The nanobody in this run covered a patch of helices and neighbouring loops on a RidA family protein from Hyphomicrobiales, reaching as far as the end of the target chain. All structures and binding effects described here are computed estimates, and confirming them would take experiments.

Target sequence: MTVKILSPKGAIAPTGTWSVGVRAGDFVFVAGMRGIEPSSNIMLEGEEARIRQAFTNMETIAASEGASLITCVRIVAYVTDMARLRPLVNKVQEELWHGGPYPPRTIVEVSKLNQDDIFEVEGTFYAPPKG

Starting nanobody: EVQLQASGGGLVQPGGSLRLSCAASGIISRIYYMSWYRQAPGKQREVVATIFHTGRIYYQDSVEGRFTISRDMAKNTVYLQMNSLKPEDTAVYFCNALVSGREVYDYWGQGTQVTVSS

Backbone model:
């Protein structure tokens, strides 16, 4: 049994001592994703746009292994302002999960994210090989 | 439940093109994504391209720039335009739909053979 490091070309590129994702057996683990556009490596403007981009960055890595947000079994979300940002996170999740069902979620408020960003999300996906 | 009807495979020379079609019917309003997978002899089935309900698209590294997935919403049909075909693209291609709901289900079309040889 091996651990497979993931690096699909259309995904965020790692900038340091981390991998964007790994497969271990039937599960895919995705690193914390922020609202960075992968092709330009630019942090988007607008909080809702950043939240949406962070989730879709996570899904790109999952999709390279045949998974998707609706096969996500766990997310942890980090926000810098719970009262203001949690409603936006919920709105984006309703859109992306096509109205549900939703994965188990932890959402926490943190004092700072890298580059003064407002949102970060990590996820675990159930992704048994298809076929 | 969803039914998928795939077509468009065949024999083609290297550098040629083929277009695969996958028509969906049944309870299609809950389709989360549609994908093309392929399976070469002696290899595991692998995702080639996915189009999500939002219109967002994923491509496998080896086909990006050569293959294009698209959707005709009026016909509920997903296409895979395969250009600049190489012998290593030879495989049985399968259409897949992931359907959301109380439980998540995969639906599969029958495979269609694509052969690239001189």
């Amino acid at each position: 049994m091996t651990v497979k490091i993931l690096s699909p070309k259309g995904a965020i590129a790692p900038t340091g001592t981390w991998s964007v994702g790994v497969r271990a057996g039937d599960f895919v683990f995705v690193a914390g994703m922020r609202g960075i556009e992968p092709s330009s490596n630019i942090m988007l403007e607008g909080e809702e746009a950043r939240i949406r981009q962070a989730f879709t960055n996570m899904e790109t890595i999952a999709a390279s292994e045949g998974a998707s947000l609706i096969t996500c079994v766990r997310i942890v979300a980090y926000v810098t302002d719970m009262a203001r940002l949690r409603p936006l996170v919920n709105k984006v999740q309703e859109e992306l999960w096509h109205g549900g069902p939703y994965p188990p979620r932890t959402i926490v408020e943190v004092s700072k994210l890298n580059q003064d960003d407002i949102f970060e999300v990590e996820g675990t996906f159930y992704a048994p090989p298809k076929g | 439940e969803v039914q998928l009807q795939a077509s468009g495979g065949g024999l083609v020379q290297p550098g040629g093109s083929l277009r695969l079609s996958c028509a969906a019917s049944g309870i299609i309003s809950r389709i989360y994504y549609m994908s093309w997978y392929r399976q070469a002899p002696g290899k595991q089935r692998e995702v080639v391209a996915t189009i999500f309900h939002t219109g967002r698209i994923y491509y496998q590294d080896s086909v990006e720039g050569r293959f294009t997935i698209s959707r005709d919403m009026a016909k509920n049909t997903v296409y895979l335009q395969m250009n600049s075909l190489k012998p290593e693209d030879t495989a049985v291609y399968f259409c897949n739909a992931l359907v959301s709901g109380r439980e998540v289900y995969d639906y599969w079309g029958q495979g269609t053979q694509v052969t690239v040889s001189s």

In the starting model, CDR2 lay along the target helix from Thr56 to Ser64, CDR1 and CDR3 met around Ile70, and the framework touched Pro8, Lys9, Lys130 and Gly131. Numbering is sequential along each chain and follows no antibody scheme. Edits are always to the binder, and three-letter names refer to the target unless marked as the binder's. The baseline is the best design up to that point.

## Design 1

The edit was tyrosine 32 to threonine, in CDR1. The tyrosine packed against Ser68, Ile70 and Trp97 and hydrogen-bonded to Glu59 and the Leu96 backbone. The predicted effect was inconsequential, and the baseline stayed. Threonine kept only the Ile70 contact, while the binder's His53 moved its backbone hydrogen bond from Leu96 to Glu95. The tyrosine's polar contacts were apparently dispensable.

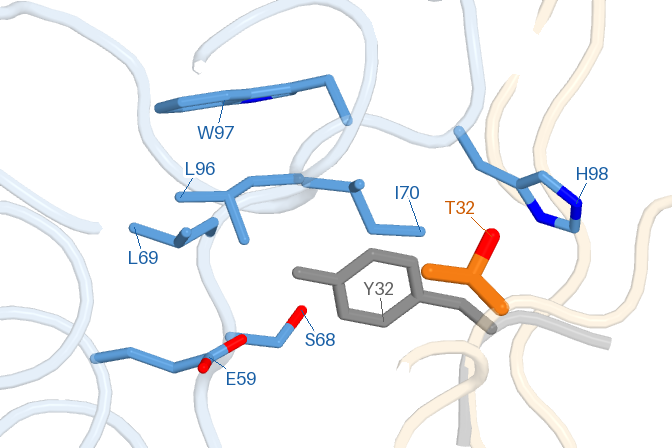
Tyrosine 32 to threonine near Glu59, Ile70 and Trp97, with the old side chain gray, the new one orange and target residues blue. Each close-up shows one of several predicted models, with close polar atoms joined by dashes; the text counts only contacts that most of the models share.

## Design 2

This design paired tyrosine 32 to serine with histidine 53 to alanine. The histidine, in CDR2, rested against His98 and, like the tyrosine, bonded to the Leu96 backbone. The modelled interaction lost a great deal of strength, and no reliable binding arrangement emerged. Shrinking both side chains may have left this loop unsupported, though neither edit was isolated.

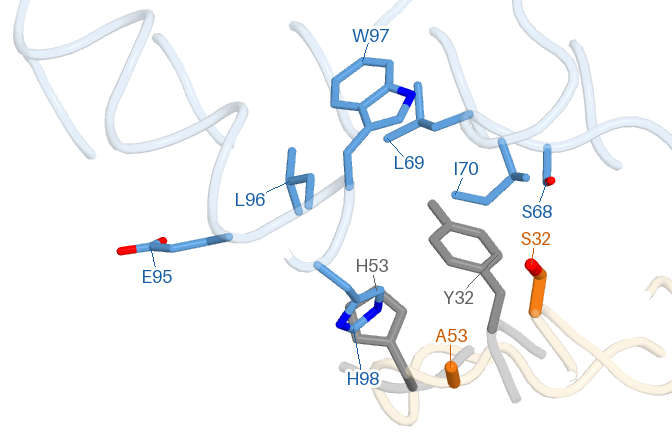
Tyrosine 32 to serine and histidine 53 to alanine, near Ile70, Leu96, Trp97 and His98.

## Design 3

The edit was tyrosine 32 to leucine, replacing the ring that lay against Ser68, Ile70 and Trp97. Predicted binding was far weaker than the baseline's, and the complex could not be modelled with confidence. Since threonine had been tolerated, lost hydrogen bonds were an unlikely explanation. Leucine's forked end may have fitted poorly.

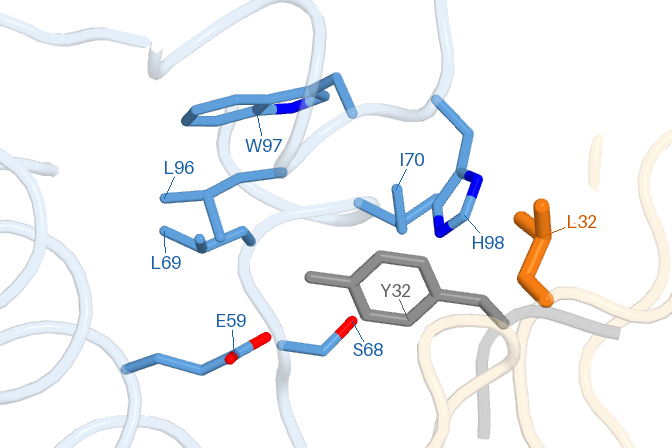
Tyrosine 32 to leucine, near Ser68, Ile70 and Trp97.

## Design 4

Serine 29 to aspartate, in CDR1, came with phenylalanine 52 to leucine, in CDR2. The serine grazed His98, and the phenylalanine packed on Glu59. The computed effect on binding was unfavorable. Aspartate still only grazed His98, and leucine hardly reached Glu59. Losing the ring's broad contact with the helix was a plausible cause, but the added charge could also have contributed.

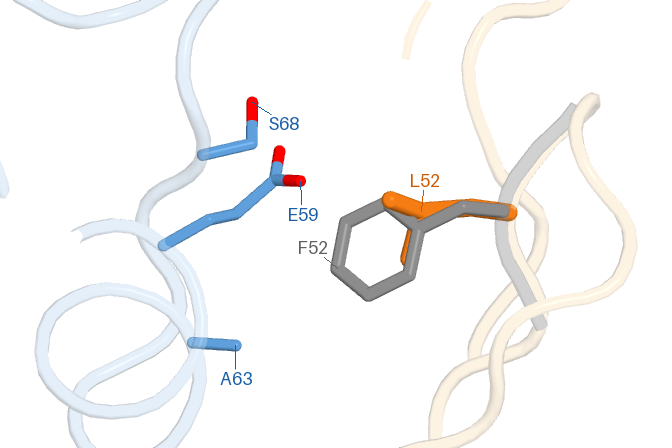
Phenylalanine 52 to leucine, near Glu59, Ala63 and Ser68.

## Design 5

The edit was glycine 101 to glutamine, at a CDR3 position that just brushed Pro101. The prediction showed little change, so the baseline stood. Glutamine found no lasting partner, suggesting that it lay outside the interface. The binder's Tyr32 traded its hydrogen bonds for others to the Trp97 and Gly100 backbones.

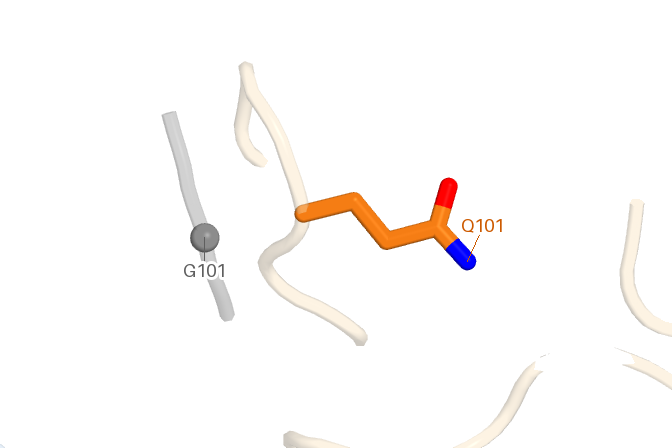
Glycine 101 to glutamine, with no target residue close enough to draw.

## Design 6

The edits were tyrosine 58 to proline, serine 100 to arginine and valine 104 to threonine. The CDR2 tyrosine covered Ala63 and Ser64. In CDR3, the serine skimmed Ile70, His98 and Gly100, and the valine packed on Ile70. The computed interaction fell far below the baseline, with no dependable placement. Proline could have distorted the backbone, arginine could have crowded the interface, and threonine put a hydroxyl beside a nonpolar partner.

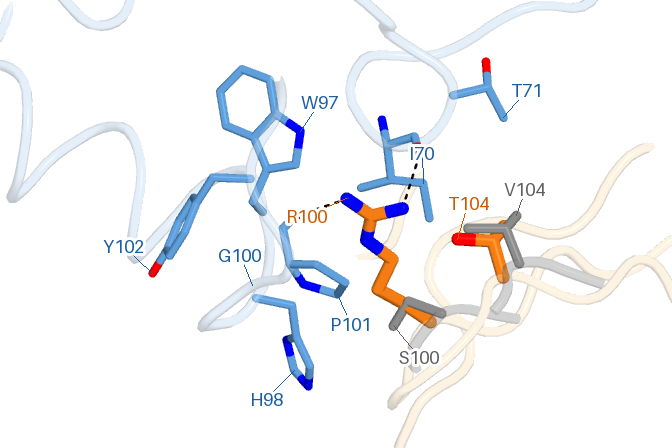
Serine 100 to arginine and valine 104 to threonine, near Ile70, His98 and Gly100.

## Design 7

Tyrosine 58 to proline, at the Ala63 and Ser64 contact, was combined with asparagine 96 to tryptophan and aspartate 106 to glutamate, both in CDR3. The asparagine lay at the edge of Lys130, with which the aspartate formed a salt bridge. Binding was predicted to be much weaker, again without a trustworthy model. The proline shared with design 6 became a suspect, although a bulky tryptophan beside Lys130 was another.

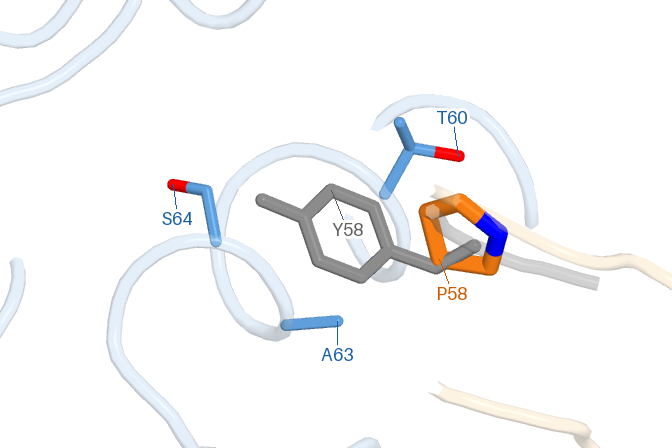
Tyrosine 58 to proline, near Thr60, Ala63 and Ser64.

## Design 8

The edits were serine 29 to alanine, arginine 56 to glycine and leucine 98 to isoleucine. The serine grazed His98, and the CDR3 leucine packed on Ile70. The CDR2 arginine lay against Thr56, formed a salt bridge with Glu59 and hydrogen-bonded to Thr60. The predicted effect was strongly unfavorable, and the binder's position became uncertain. Removing the well-connected arginine was the likeliest cause, though unproven in this combination.

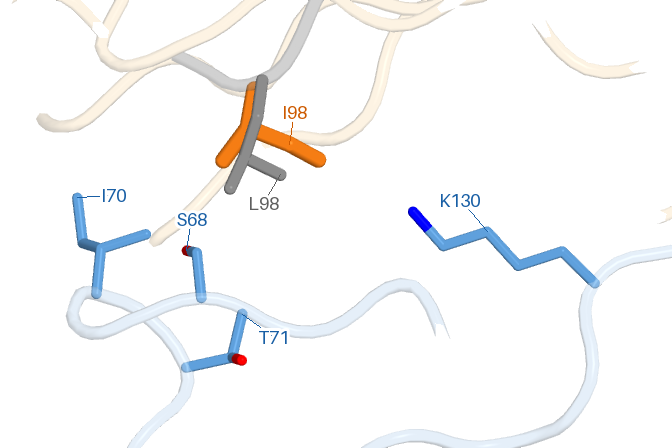
Leucine 98 to isoleucine, near Ser68, Ile70 and Lys130.

## Design 9

The edit was glutamate 103 to valine, at a CDR3 position without stable target contact. It was predicted to be beneficial, and this design became the baseline. Valine made no stable contact either, but in the binder's framework Tyr37 gained a hydrogen bond to Lys130 and Val47 met Ser64. Any benefit was probably indirect, perhaps through loop shape or the removal of a charge.

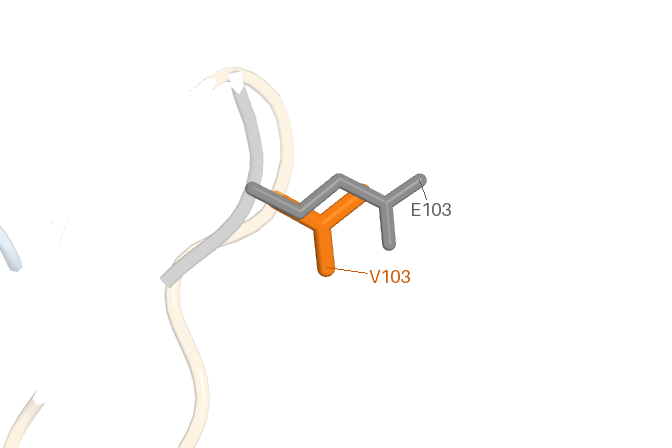
Glutamate 103 to valine, with no target residue near enough to show.

## Design 10

Arginine 30 to lysine joined tyrosine 32 to arginine in CDR1. The original arginine hydrogen-bonded to the His98 and Gly100 backbones, and the tyrosine lay against Glu59, Ser68, Ile70 and Trp97. The interaction was predicted to weaken sharply, and no convincing complex formed. Lysine may not have reproduced arginine's spread of hydrogen bonds, and a charge at 32 may have suited Ile70 and Trp97 poorly.

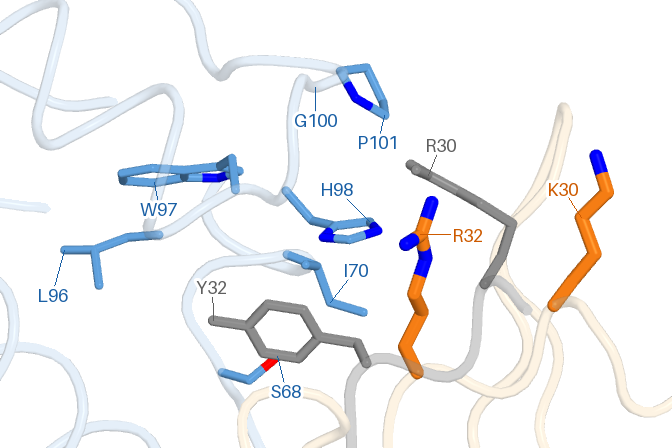
Arginine 30 to lysine and tyrosine 32 to arginine, near Ile70, Trp97, His98 and Gly100.

## Design 11

The edits were tyrosine 58 to leucine, at the Ala63 and Ser64 contact, and valine 99 to isoleucine, in CDR3 at the fringe of Ile70. Modelled binding was weaker than the baseline's. Leucine only skimmed Thr60 and Ala63, isoleucine held no contact, and the binder's Arg30 and Tyr33 each lost a backbone hydrogen bond. A flat ring probably covered these small helix residues better, although the two edits were not separated.

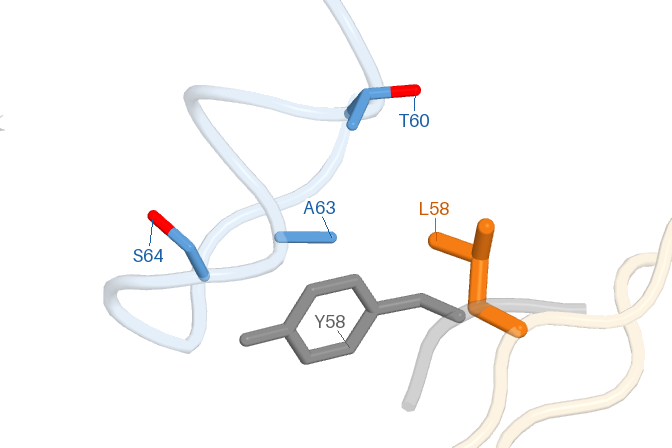
Tyrosine 58 to leucine, near Thr60, Ala63 and Ser64.

## Design 12

Isoleucine 57 to threonine was paired with leucine 98 to glutamate. The CDR2 isoleucine had no regular partner, while the leucine packed on Ile70. The computed effect was favorable, and both edits entered the baseline. Threonine stayed clear of the target. Glutamate kept the Ile70 packing and added a hydrogen bond to Ser68 and a salt bridge with Lys130. That charge pairing may have helped, but its share of the gain was unknown.

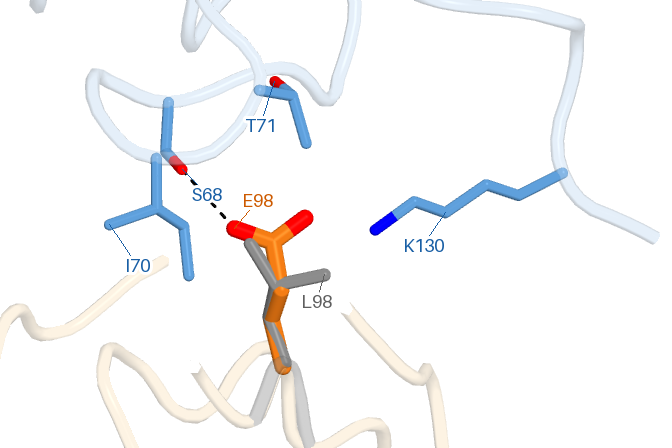
Leucine 98 to glutamate, near Ser68, Ile70 and Lys130.

## Design 13

The edits were tyrosine 32 to methionine, tyrosine 33 to leucine and glutamate 98 to valine. The first tyrosine spanned Glu59 to Trp97, and its CDR1 neighbour packed on Ser68 and bonded to Lys130 and the Gly66 backbone. The glutamate touched Ser68, Ile70 and Lys130. The prediction was beneficial, and all three edits were carried forward.

Methionine packed against Ile70, Trp97 and His98, and the binder's Arg30 also settled against His98. Leucine and valine made only glancing contacts. A flexible, unbranched methionine might have fitted where leucine had not in design 3, but no single edit could be credited. The contacts did not explain why shedding so many polar bonds was tolerated.

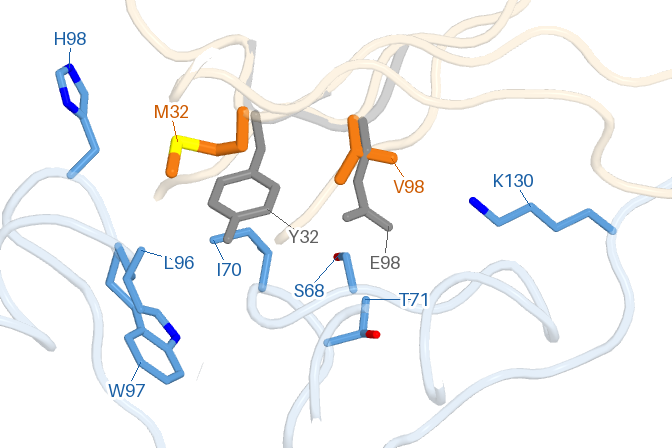
Tyrosine 32 to methionine and glutamate 98 to valine, near Ile70, Trp97, His98 and Lys130.

## Design 14

The edit was arginine 56 to asparagine, at the position engaging Thr56, Glu59 and Thr60. The modelled interaction lost strength against the baseline. Asparagine only brushed Thr56 and Glu59, and the salt bridge and hydrogen bond were gone. In line with design 8, this site appeared to need arginine's reach and positive charge.

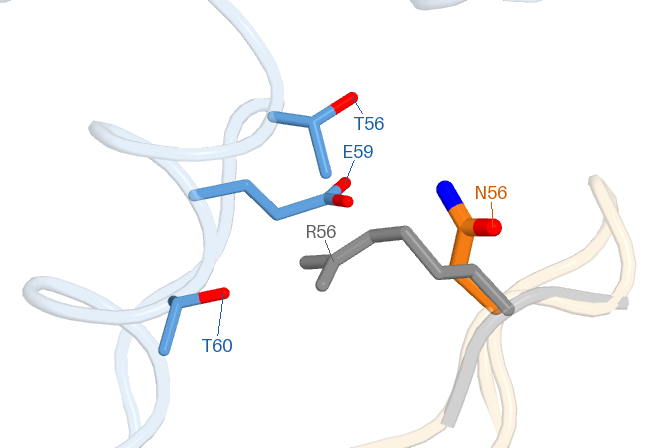
Arginine 56 to asparagine, near Thr56, Glu59 and Thr60.

## Design 15

The edit was asparagine 96 to tyrosine, at the margin of Lys130. Predicted binding was on par with the baseline, which was retained. Tyrosine packed on Lys130 and the framework gained contacts with Gly131, but the binder's Asp106 lost its salt bridge and its Arg45 left Lys130. The gains and losses seemed to cancel.

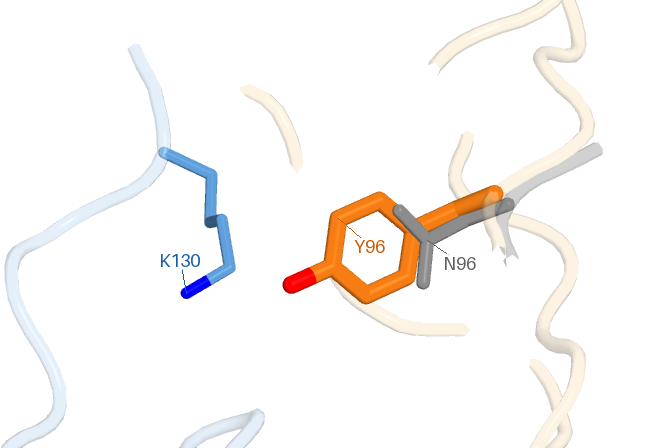
Asparagine 96 to tyrosine, beside Lys130.

## Design 16

Methionine 32 to tyrosine came with aspartate 106 to glutamate. The methionine touched Ile70, Trp97 and His98, and the aspartate paired with Lys130. The computed effect was neutral, and neither edit was kept. Tyrosine recovered its original contacts, and glutamate preserved the salt bridge while adding packing. Unless the edits offset each other, methionine alone was unlikely to explain the gain in design 13.

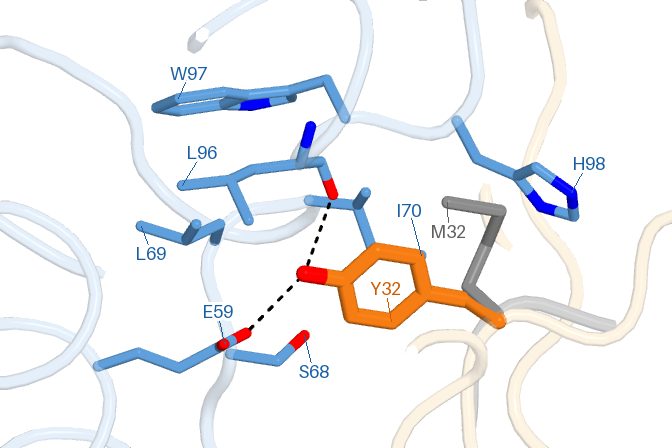
Methionine 32 to tyrosine, near Glu59, Ile70, Trp97 and His98.

## Design 17

The sole edit was tyrosine 58 to proline, at the contact with Ala63 and Ser64. It was predicted to be severely detrimental. Proline hardly reached Ala63, and new packing there by the binder's Phe52 did not compensate. Proline removed the ring and probably strained the backbone, which could have been enough to account for designs 6 and 7.

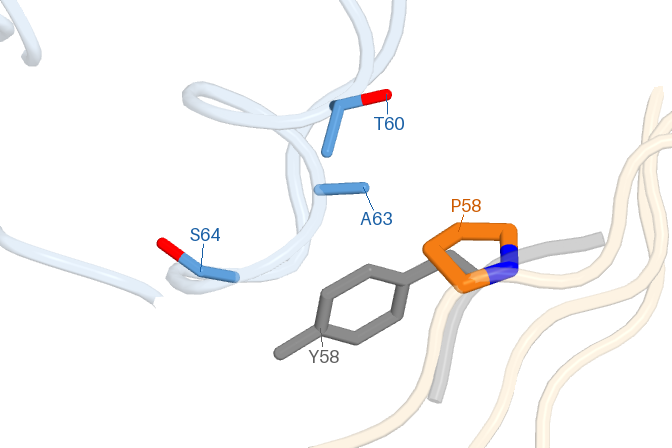
Tyrosine 58 to proline, beside Ala63 and Ser64.

## The resulting nanobody

Design 13 was the best overall, with a confidently modelled interface and far stronger predicted binding than the start. Its net edits were tyrosine 32 to methionine, tyrosine 33 to leucine, isoleucine 57 to threonine, leucine 98 to valine and glutamate 103 to valine.

Final sequence: EVQLQASGGGLVQPGGSLRLSCAASGIISRIMLMSWYRQAPGKQREVVATIFHTGRTYYQDSVEGRFTISRDMAKNTVYLQMNSLKPEDTAVYFCNAVVSGRVVYDYWGQGTQVTVSS

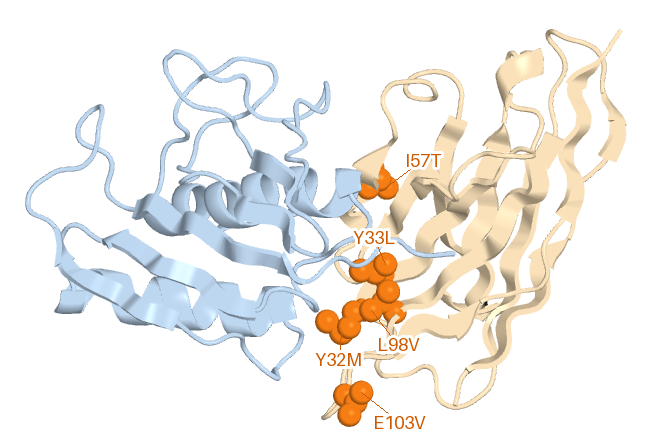
The whole final complex, with the target pale blue, the binder pale orange and side chains that differ from the start as orange spheres.

## What the predictions favored

On the target helix, the predictions favored a long, positive arginine at binder position 56 for Glu59 and Thr60, and an aromatic ring at 58 over Ala63 and Ser64. With less direct evidence, they favored phenylalanine at 52, arginine at 30 and histidine at 53, the last two bonding to the target backbone between Leu96 and Gly100.

Binder position 32 consistently packed on Ile70 in the tolerated designs, whether as methionine, tyrosine or threonine, and valine at 104 added nonpolar contact there. Either acidic residue at 106 could pair with Lys130, which was also held by the binder's Tyr37, Arg45 and Trp108. The framework contact from the binder's Asp61 to Pro8 and Lys9 was never varied.

The clearest things to avoid were proline at 58, leucine at 32 and a short, neutral side chain at 56. Serine and arginine at 32 were also suspect, though tried only in combination. Extra polar contacts did not reliably improve the predictions, and one gain came from a CDR3 position with no stable target contact at all.